An arginine on a loop of the target, a chemotaxis protein from Vibrionaceae (possibly just one domain of it), offers a positive charge beside a patch of hydrophobic side chains and exposed backbone. The binder covering this site is a 116-residue nanobody. The structures and binding effects described here are all computed, with each verdict reflecting a prediction model's assessment of the interface rather than a measurement.

Target sequence: MKLEGLILDDTDIIQETKPARGTGESLTVGKLKLITTNPTNTIEVKISSELWNGGKAGEVLKSCVGQRMQFNVEYKEFSFGNDEGKHVALNGFHLFDLPKAKG

Starting nanobody: EVQLQASGGGLVQAGGSLRLSCAASRSFSRILSAGWYRQAPGKQRELVASITISGRTNYPDSVKGRFAISRDNAENTVYLQMNSLKPEDTAVYYCNTLDKYLEEFWGQGTQVTVSS

Modelled complex:
């Protein structure tokens, strides 16, 4: 779905490092805090390792700070067992693609 | 509703400077972001500078280092300091604001003409 949104600050574009389960390899992913309308809200949008592209996605998103833009997001619902045998739900918004870059 | 008045444009030679002003009719306390955009004939309107309520600024590479946006909350005014002007900076400059509902309000344009 497409949302009209505003990134208020560079600090709302966050890189996270997560360990890959069962290996010593680390994954770099992104997280975006986005102000939306209809309704007015602040949402957290997750960015896959693939789309984050080693941080290059962050530079594109920084160029969008302070502008009302369209963001293409997908709401995902899934659950799985963790290492302790408990059910974990990973529901939330995910960025589908990058917004159009500005010069 | 917010009314915006842009001013400070004019004719200037390349390498010169101008300062644009954008005065708002209401307090900036509800404004999440303010910006300057420009449009040359036959081109799409493009961002020149933005400043958020937290004070973070954003510039495209074409003006970075030459232009500086600032806001004065006491005067409800946004400024654009334009230095080292080039003929390609010739355009109508528009200011805008985004409120907490992401509603956009636009000023009337002010012409900037940079001669070689």
């Amino acid at each position: 779905m497409k949302l009209e949104g505003l990134i208020l600050d560079d600090t709302d574009i966050i890189q996270e490092t997560k360990p890959a389960r069962g290996t010593g390899e680390s994954l770099t992913v992104g997280k975006l805090k986005l102000i939306t309308t209809n309704p007015t809200n602040t949402i957290e949008v997750k960015i896959s390792s693939e789309l984050w592209n080693g941080g290059k996605a962050g530079e594109v998103l920084k160029s969008c700070v302070g502008q009302r833009m369209q963001f293409n997001v997908e709401y995902k619902e899934f659950s799985f067992g963790n290492d302790e045998g408990k059910h974990v739900a990973l529901n939330g918004f995910h960025l589908f693609d990058l917004p159009k870059a500005k010069g | 509703e917010v009314q915006l008045q842009a001013s400070g444009g004019g004719l200037v030679q390349a390498g010169g400077s101008l300062r644009l002003s954008c005065a708002a009719s209401r307090s900036f306390s509800r404004i999440l972001s303010a910006g300057w955009y420009r449009q040359a004939p036959g081109k799409q309107r493009e961002l020149v500078a933005s400043i958020t309520i937290s004070g973070r600024t954003n510039y495209p590479d074409s003006v970075k280092g030459r232009f500086a946006i600032s806001r004065d909350n006491a005067e409800n005014t946004v400024y654009l300091q334009m230095n080292s002007l080039k003929p390609e900076d010739t355009a109508v400059y528009y200011c805008n604001t985004l409120d907490k509902y992401l509603e956009e309000f636009w000023g009337q344009g002010t012409q900037v003409t940079v001669s070689s």

Numbering runs sequentially along each chain, without an antibody scheme. The arginine is the target's Arg68, and the patch includes its Leu6, Leu8 and Ile35, with Asp9 and Asp10 nearby. Every mutation is in the nanobody, and each variant is compared with the parent sequence, meaning the best design up to that point.

The first variant changes serine 50 to glutamine in CDR2 and tyrosine 101 to glutamine in CDR3. Ser50 hydrogen-bonds to the target's Val65 backbone and lies against its Gly66, while Tyr101 bonds through its own backbone to the target's Thr37. Predicted affinity is much lower, and no reliable pose emerges. Glutamine may be too long for position 50, though either mutation could be responsible.

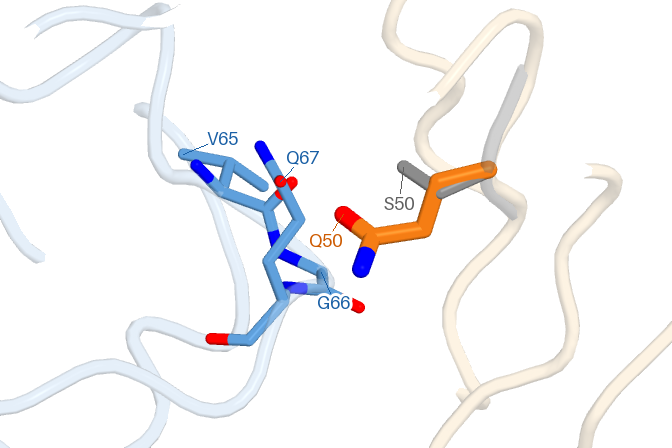
Serine 50 to glutamine, overlaid on the parent pose, with the old side chain gray, the new one orange and target Val65, Gly66 and Gln67 blue. In every panel, a dashed line is a polar contact in that particular model; the text counts only contacts that most of the models share.

Next comes isoleucine 53 to glutamine, at a CDR2 residue resting on the target's Leu8. This is predicted to impair binding, and the complex cannot be modelled with confidence. A polar amide is probably a poorer partner for leucine than a hydrocarbon is.

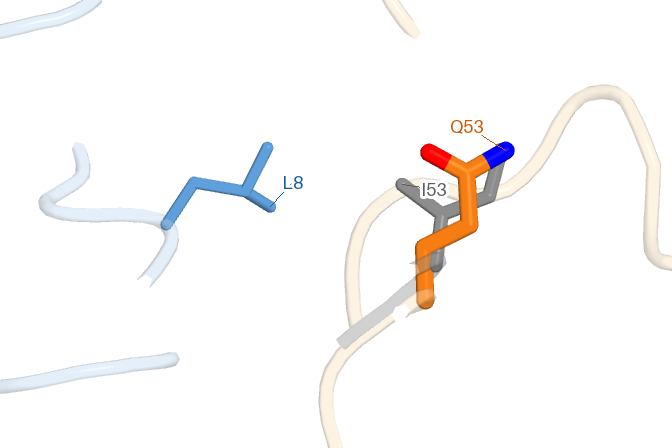
Isoleucine 53 to glutamine beside target Leu8.

Threonine 52 to glutamine is paired with arginine 56 to isoleucine, both in CDR2. Thr52 touches the target's Leu8 and hydrogen-bonds to its backbone, and Arg56 forms a salt bridge with the target's Asp9. Predicted affinity falls sharply, with no dependable pose. Losing a short hydroxyl group or placing a hydrocarbon beside an acid could each explain it.

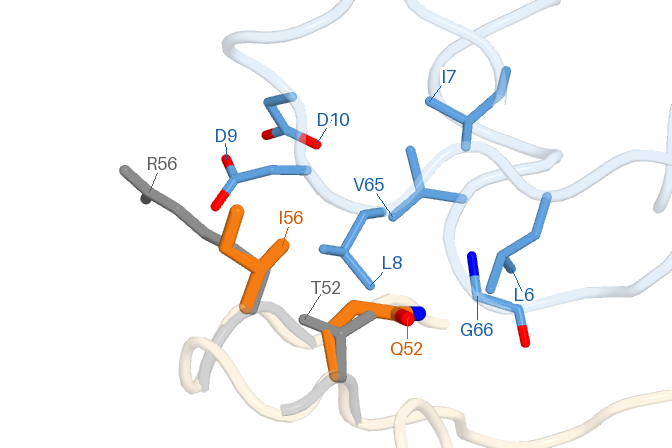
Threonine 52 to glutamine and arginine 56 to isoleucine, overlaid on the parent pose near target Leu8, Asp9 and Asp10.

Another variant combines serine 33 to alanine in CDR1 with glutamate 104 to aspartate in CDR3. Ser33 hydrogen-bonds to the target's Gly66 backbone, and Glu104 makes a salt bridge with the target's Arg68. The pair is predicted to impair binding severely, and the nanobody's placement becomes uncertain. Alanine lacks the hydroxyl and aspartate has less reach, so both polar links may suffer.

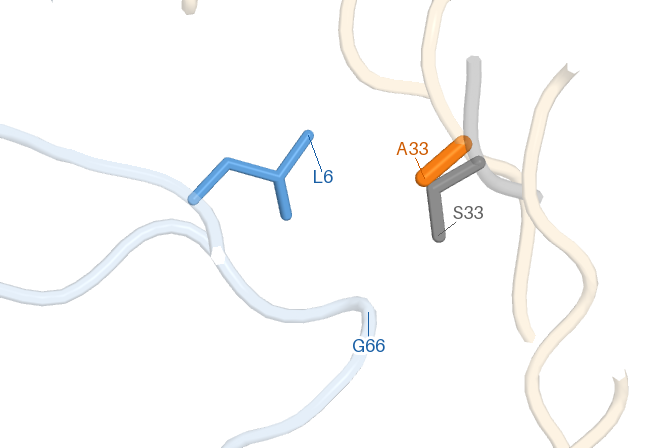
Serine 33 to alanine near target Leu6 and Gly66.

Leucine 102 to isoleucine alters a CDR3 residue nestled among the target's Gly5, Leu6, Ile35, Thr36 and Thr37, with its backbone bonded to the target's Arg68. Predicted affinity is far lower, and no convincing complex forms. The two side chains are isomers, so shape is the likely issue: isoleucine branches closer to the backbone.

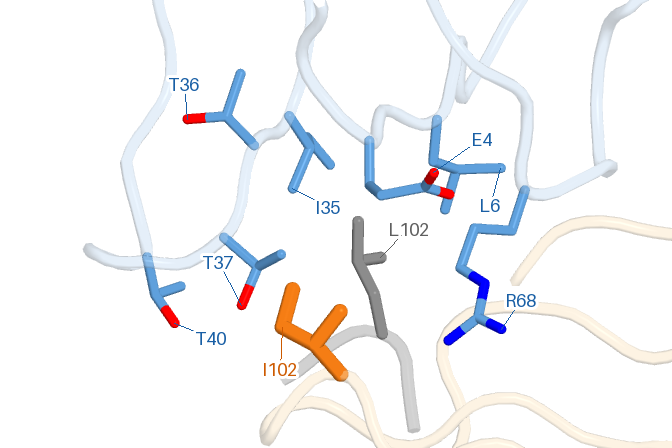
Leucine 102 to isoleucine, overlaid on the parent pose near target Leu6, Ile35 and Thr37.

Leucine 32 to lysine comes together with isoleucine 53 to phenylalanine. Leu32, in CDR1, sits against the target's Leu6 and Ile35, and Ile53 against its Leu8. This is predicted to impair binding greatly, leaving the pose unresolved. A charge on the hydrophobic patch is a plausible cause, but the bulky ring may also contribute.

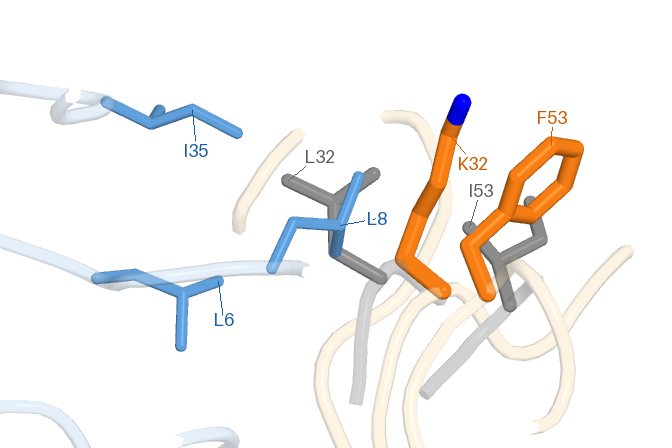
Leucine 32 to lysine and isoleucine 53 to phenylalanine, overlaid on the parent pose by target Leu6, Leu8 and Ile35.

Within CDR1, leucine 32 to arginine and serine 33 to arginine replace the contacts with the target's Leu6 and Ile35 and the bond to its Gly66. Predicted affinity is much lower, with no trustworthy pose. Large cations probably suit neither the hydrophobic surface nor the neighborhood of the target's Arg68.

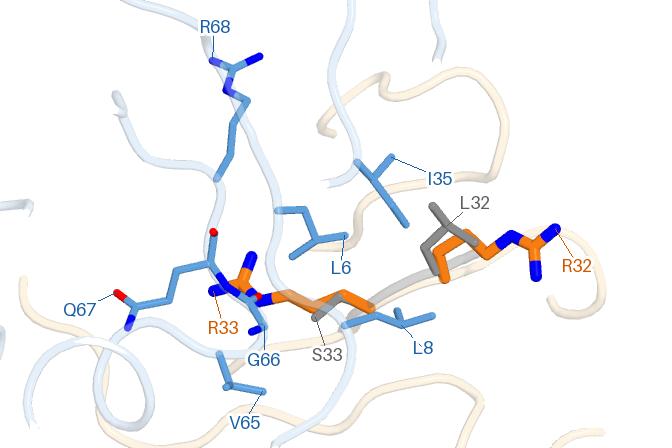
Leucine 32 to arginine and serine 33 to arginine, overlaid on the parent pose near target Leu6, Ile35, Gly66 and Arg68.

Serine 54 to aspartate changes a CDR2 residue that hydrogen-bonds to the target's Asp9. It is predicted to impair binding heavily, and the model finds no settled arrangement. A hydrogen-bond donor has become a carboxylate facing another carboxylate, so repulsion is the likely reason.

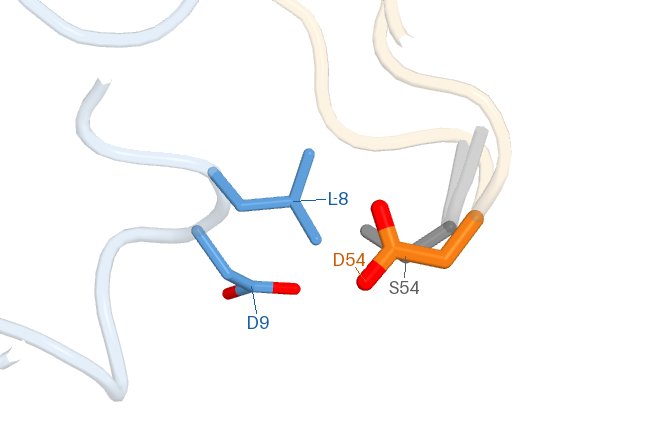
Serine 54 to aspartate, overlaid on the parent pose beside target Leu8 and Asp9.

Tyrosine 101 to arginine revisits the residue whose backbone bonds to the target's Thr37. Predicted affinity is essentially unchanged, so the parent sequence stays. Arg101 only grazes the target's Thr37 and Thr40, while the nanobody's Gln44 picks up a contact with the target's Gly103. The aromatic ring appears dispensable.

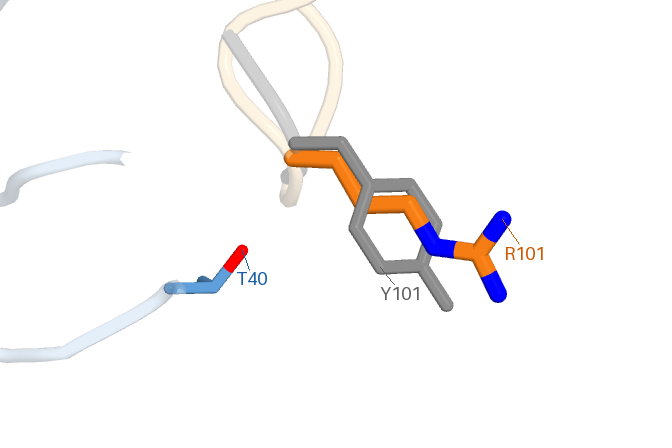
Tyrosine 101 to arginine near target Thr40.

Next door in CDR3, lysine 100 to arginine swaps a residue that just brushes the target's Thr40. Predicted binding holds steady, and the mutation is not kept. Arginine makes the same glancing contact, as expected for a similar side chain at the edge of the interface.

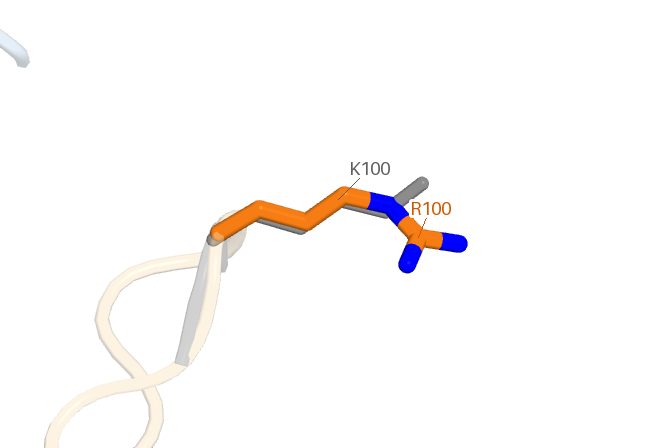
Lysine 100 to arginine, with no target residue close enough to draw.

Leucine 32 to isoleucine is combined with serine 54 to aspartate, affecting the contacts with the target's Leu6 and Ile35 and the bond to its Asp9. Predicted affinity drops steeply, without a credible pose. Asp54 does this on its own, so the variant says little about Ile32.

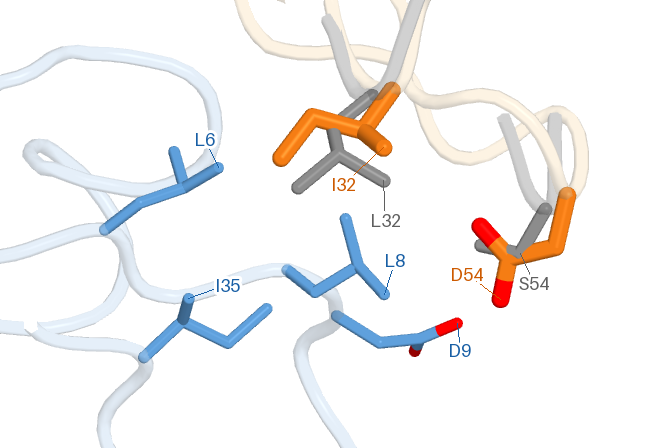
Leucine 32 to isoleucine and serine 54 to aspartate, overlaid on the parent pose near target Leu6, Asp9 and Ile35.

In CDR2, serine 54 to leucine joins asparagine 58 to tryptophan. Ser54 bonds to the target's Asp9, and Asn58 to the backbone of its Ser63 and Val65. The combination is predicted to impair binding. Leu54 lies against the target's Leu8 and Asp9 and Trp58 against its Ser63, but the old hydrogen bonds are gone, and the nanobody's Ser50 loses its hold on the target's Val65 and Gly66. The added packing apparently cannot make up for these losses.

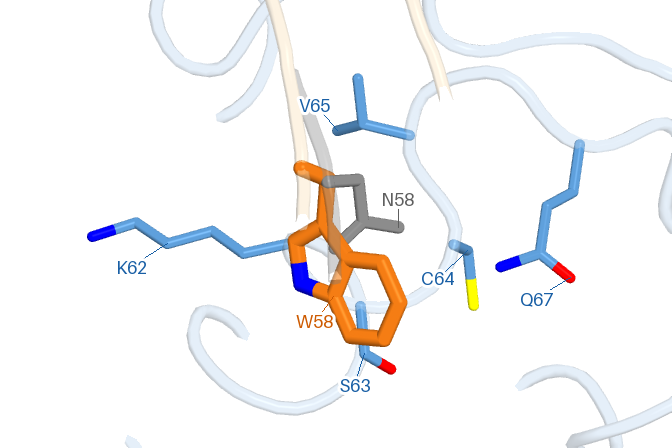
Asparagine 58 to tryptophan near target Lys62, Ser63 and Val65.

Serine 54 to threonine again changes the partner of the target's Asp9. Predicted affinity is higher, and this becomes the parent sequence. Thr54 keeps the hydrogen bond and also touches the target's Leu8. Unlike aspartate or leucine, threonine retains the hydroxyl, and its extra methyl group probably supplies the packing.

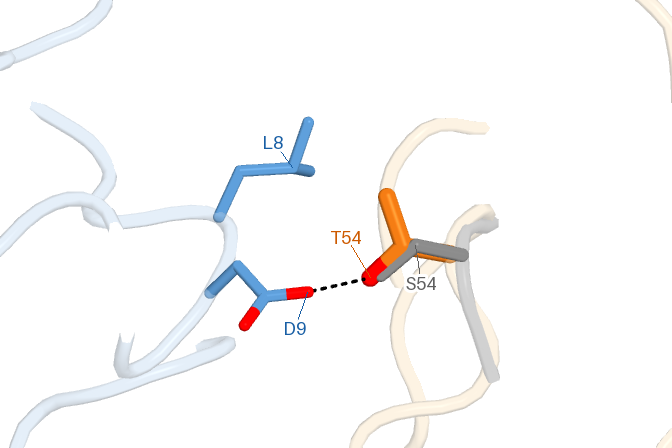
Serine 54 to threonine beside target Leu8 and Asp9.

On this background, asparagine 58 to tyrosine is tried with leucine 102 to glycine. Asn58 bonds to the target's Ser63 and Val65 backbone, and Leu102 fills the space by its Leu6 and Ile35. Predicted affinity is far lower, and the binding mode is unclear. Glycine would leave that space empty and loosen the loop, although tyrosine may share the blame.

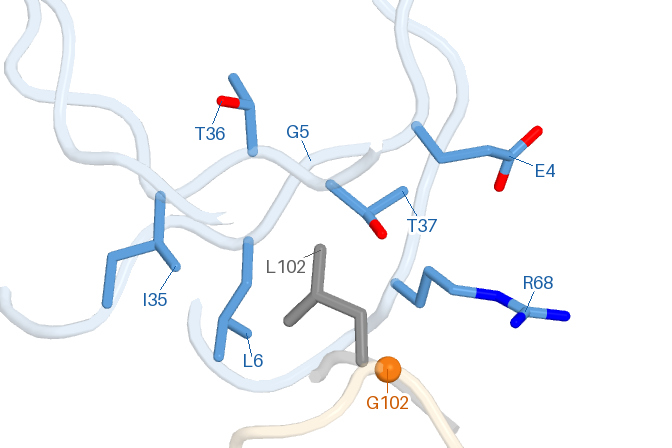
Leucine 102 to glycine, overlaid on the parent pose near target Leu6, Ile35 and Thr37.

Leucine 102 to glutamate puts an acid at the position touching the target's Leu6 and Ile35 and bonded to its Arg68. This is predicted to impair binding drastically, with no reliable pose. Burying a carboxylate probably costs more than the nearby arginine can repay. Together with the isoleucine result, this suggests that both shape and hydrophobicity matter here.

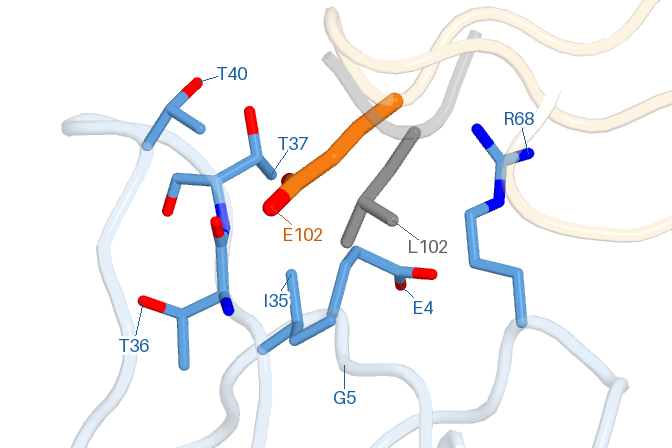
Leucine 102 to glutamate, overlaid on the parent pose near target Ile35, Thr37 and Arg68.

Arginine 56 to glutamine is combined with tyrosine 101 to arginine. Arg56 has the salt bridge to the target's Asp9, and Tyr101 the backbone bond to its Thr37. The pair is predicted to improve binding, and both mutations enter the parent sequence. Gln56 gives up the salt bridge but lies against the target's Asp9 and Asp10, while Arg101 keeps the backbone bond. Since Arg101 was neutral in the earlier parent, Gln56 is the likelier contributor, though the contacts do not fully explain the gain.

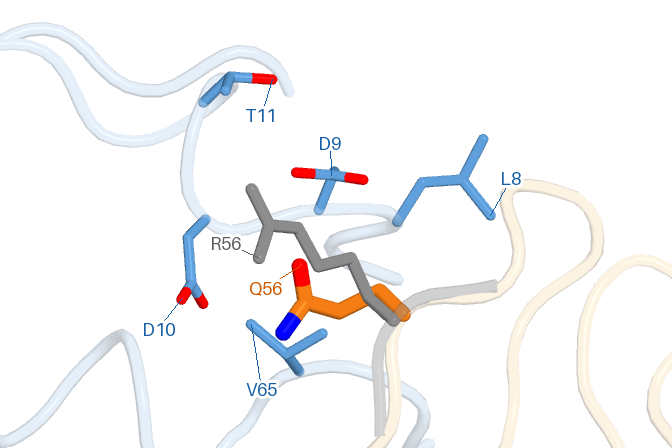
Arginine 56 to glutamine near target Asp9, Asp10 and Val65.

Serine 50 to threonine comes with asparagine 58 to lysine. Both old residues bond to the target's Val65 backbone, with Ser50 also touching its Gly66 and Asn58 bonding to its Ser63. Predicted affinity is higher, and both mutations are carried forward. Those hydrogen bonds disappear, but Thr50 still rests on the target's Gly66. Lys58 forms a salt bridge with the target's Asp10, bonds to its Lys62 backbone and lies along its Val65, and the nanobody's Gln56 gains a bond to the Asp10 backbone. This new network plausibly outweighs the losses, though neither mutation is tested alone.

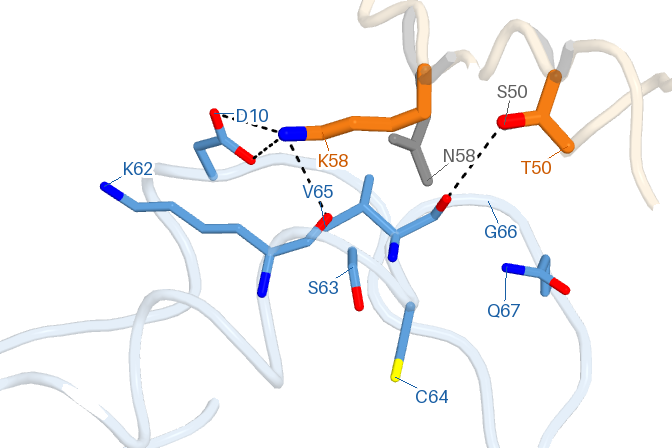
Asparagine 58 to lysine and serine 50 to threonine near target Asp10, Lys62, Val65 and Gly66.

Serine 33 to arginine is then paired with isoleucine 53 to leucine. Ser33 now touches the target's Leu6 as well as bonding to its Gly66, and Ile53 rests on its Leu8. Predicted affinity is much lower, with no well-defined complex. Arginine may be too large for position 33, but an effect of Leu53 cannot be excluded.

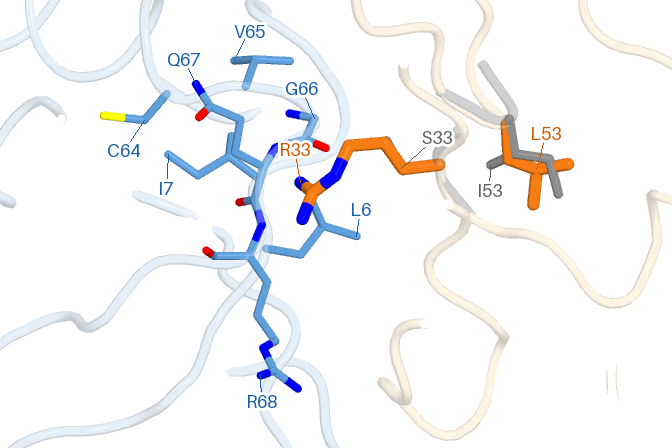
Serine 33 to arginine and isoleucine 53 to leucine, overlaid on the parent pose near target Leu6, Val65 and Gly66.

The best design overall carries Thr50, Thr54, Gln56, Lys58 and Arg101. Its interface is modelled with confidence, and its predicted affinity is much higher than that of the starting nanobody.

Final nanobody: EVQLQASGGGLVQAGGSLRLSCAASRSFSRILSAGWYRQAPGKQRELVATITITGQTKYPDSVKGRFAISRDNAENTVYLQMNSLKPEDTAVYYCNTLDKRLEEFWGQGTQVTVSS

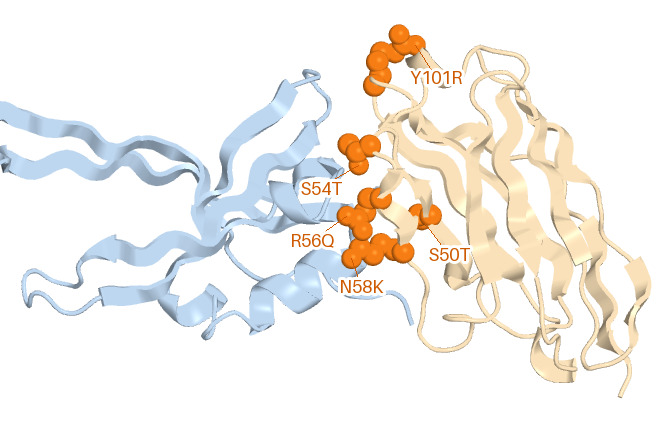
The whole final complex, with the target pale blue, the nanobody pale orange and side chains that differ from the start as orange spheres.

For this target, the predictions favor a closely fitted hydrophobic core, with the nanobody's Leu102 and Leu32 on the target's Leu6 and Ile35, and its Ile53 on the target's Leu8. Around that core they favor small hydroxyl residues: Ser33 and Thr50 at the target's Gly66, Thr52 at its Leu8 backbone, and Thr54 at its Asp9. The best design meets the target's Asp10 with Gln56 and Lys58, and its Arg68 with Glu104, while nanobody positions 100 and 101 appear more tolerant.

The clearest things to avoid, by these predictions, are isoleucine or glutamate at nanobody position 102, glutamine at 53 and aspartate at 54. Charges at 32, large side chains at 33, 50 or 52, aromatics at 58 and a shorter acid at 104 also look unfavorable, though that evidence comes only from paired mutations.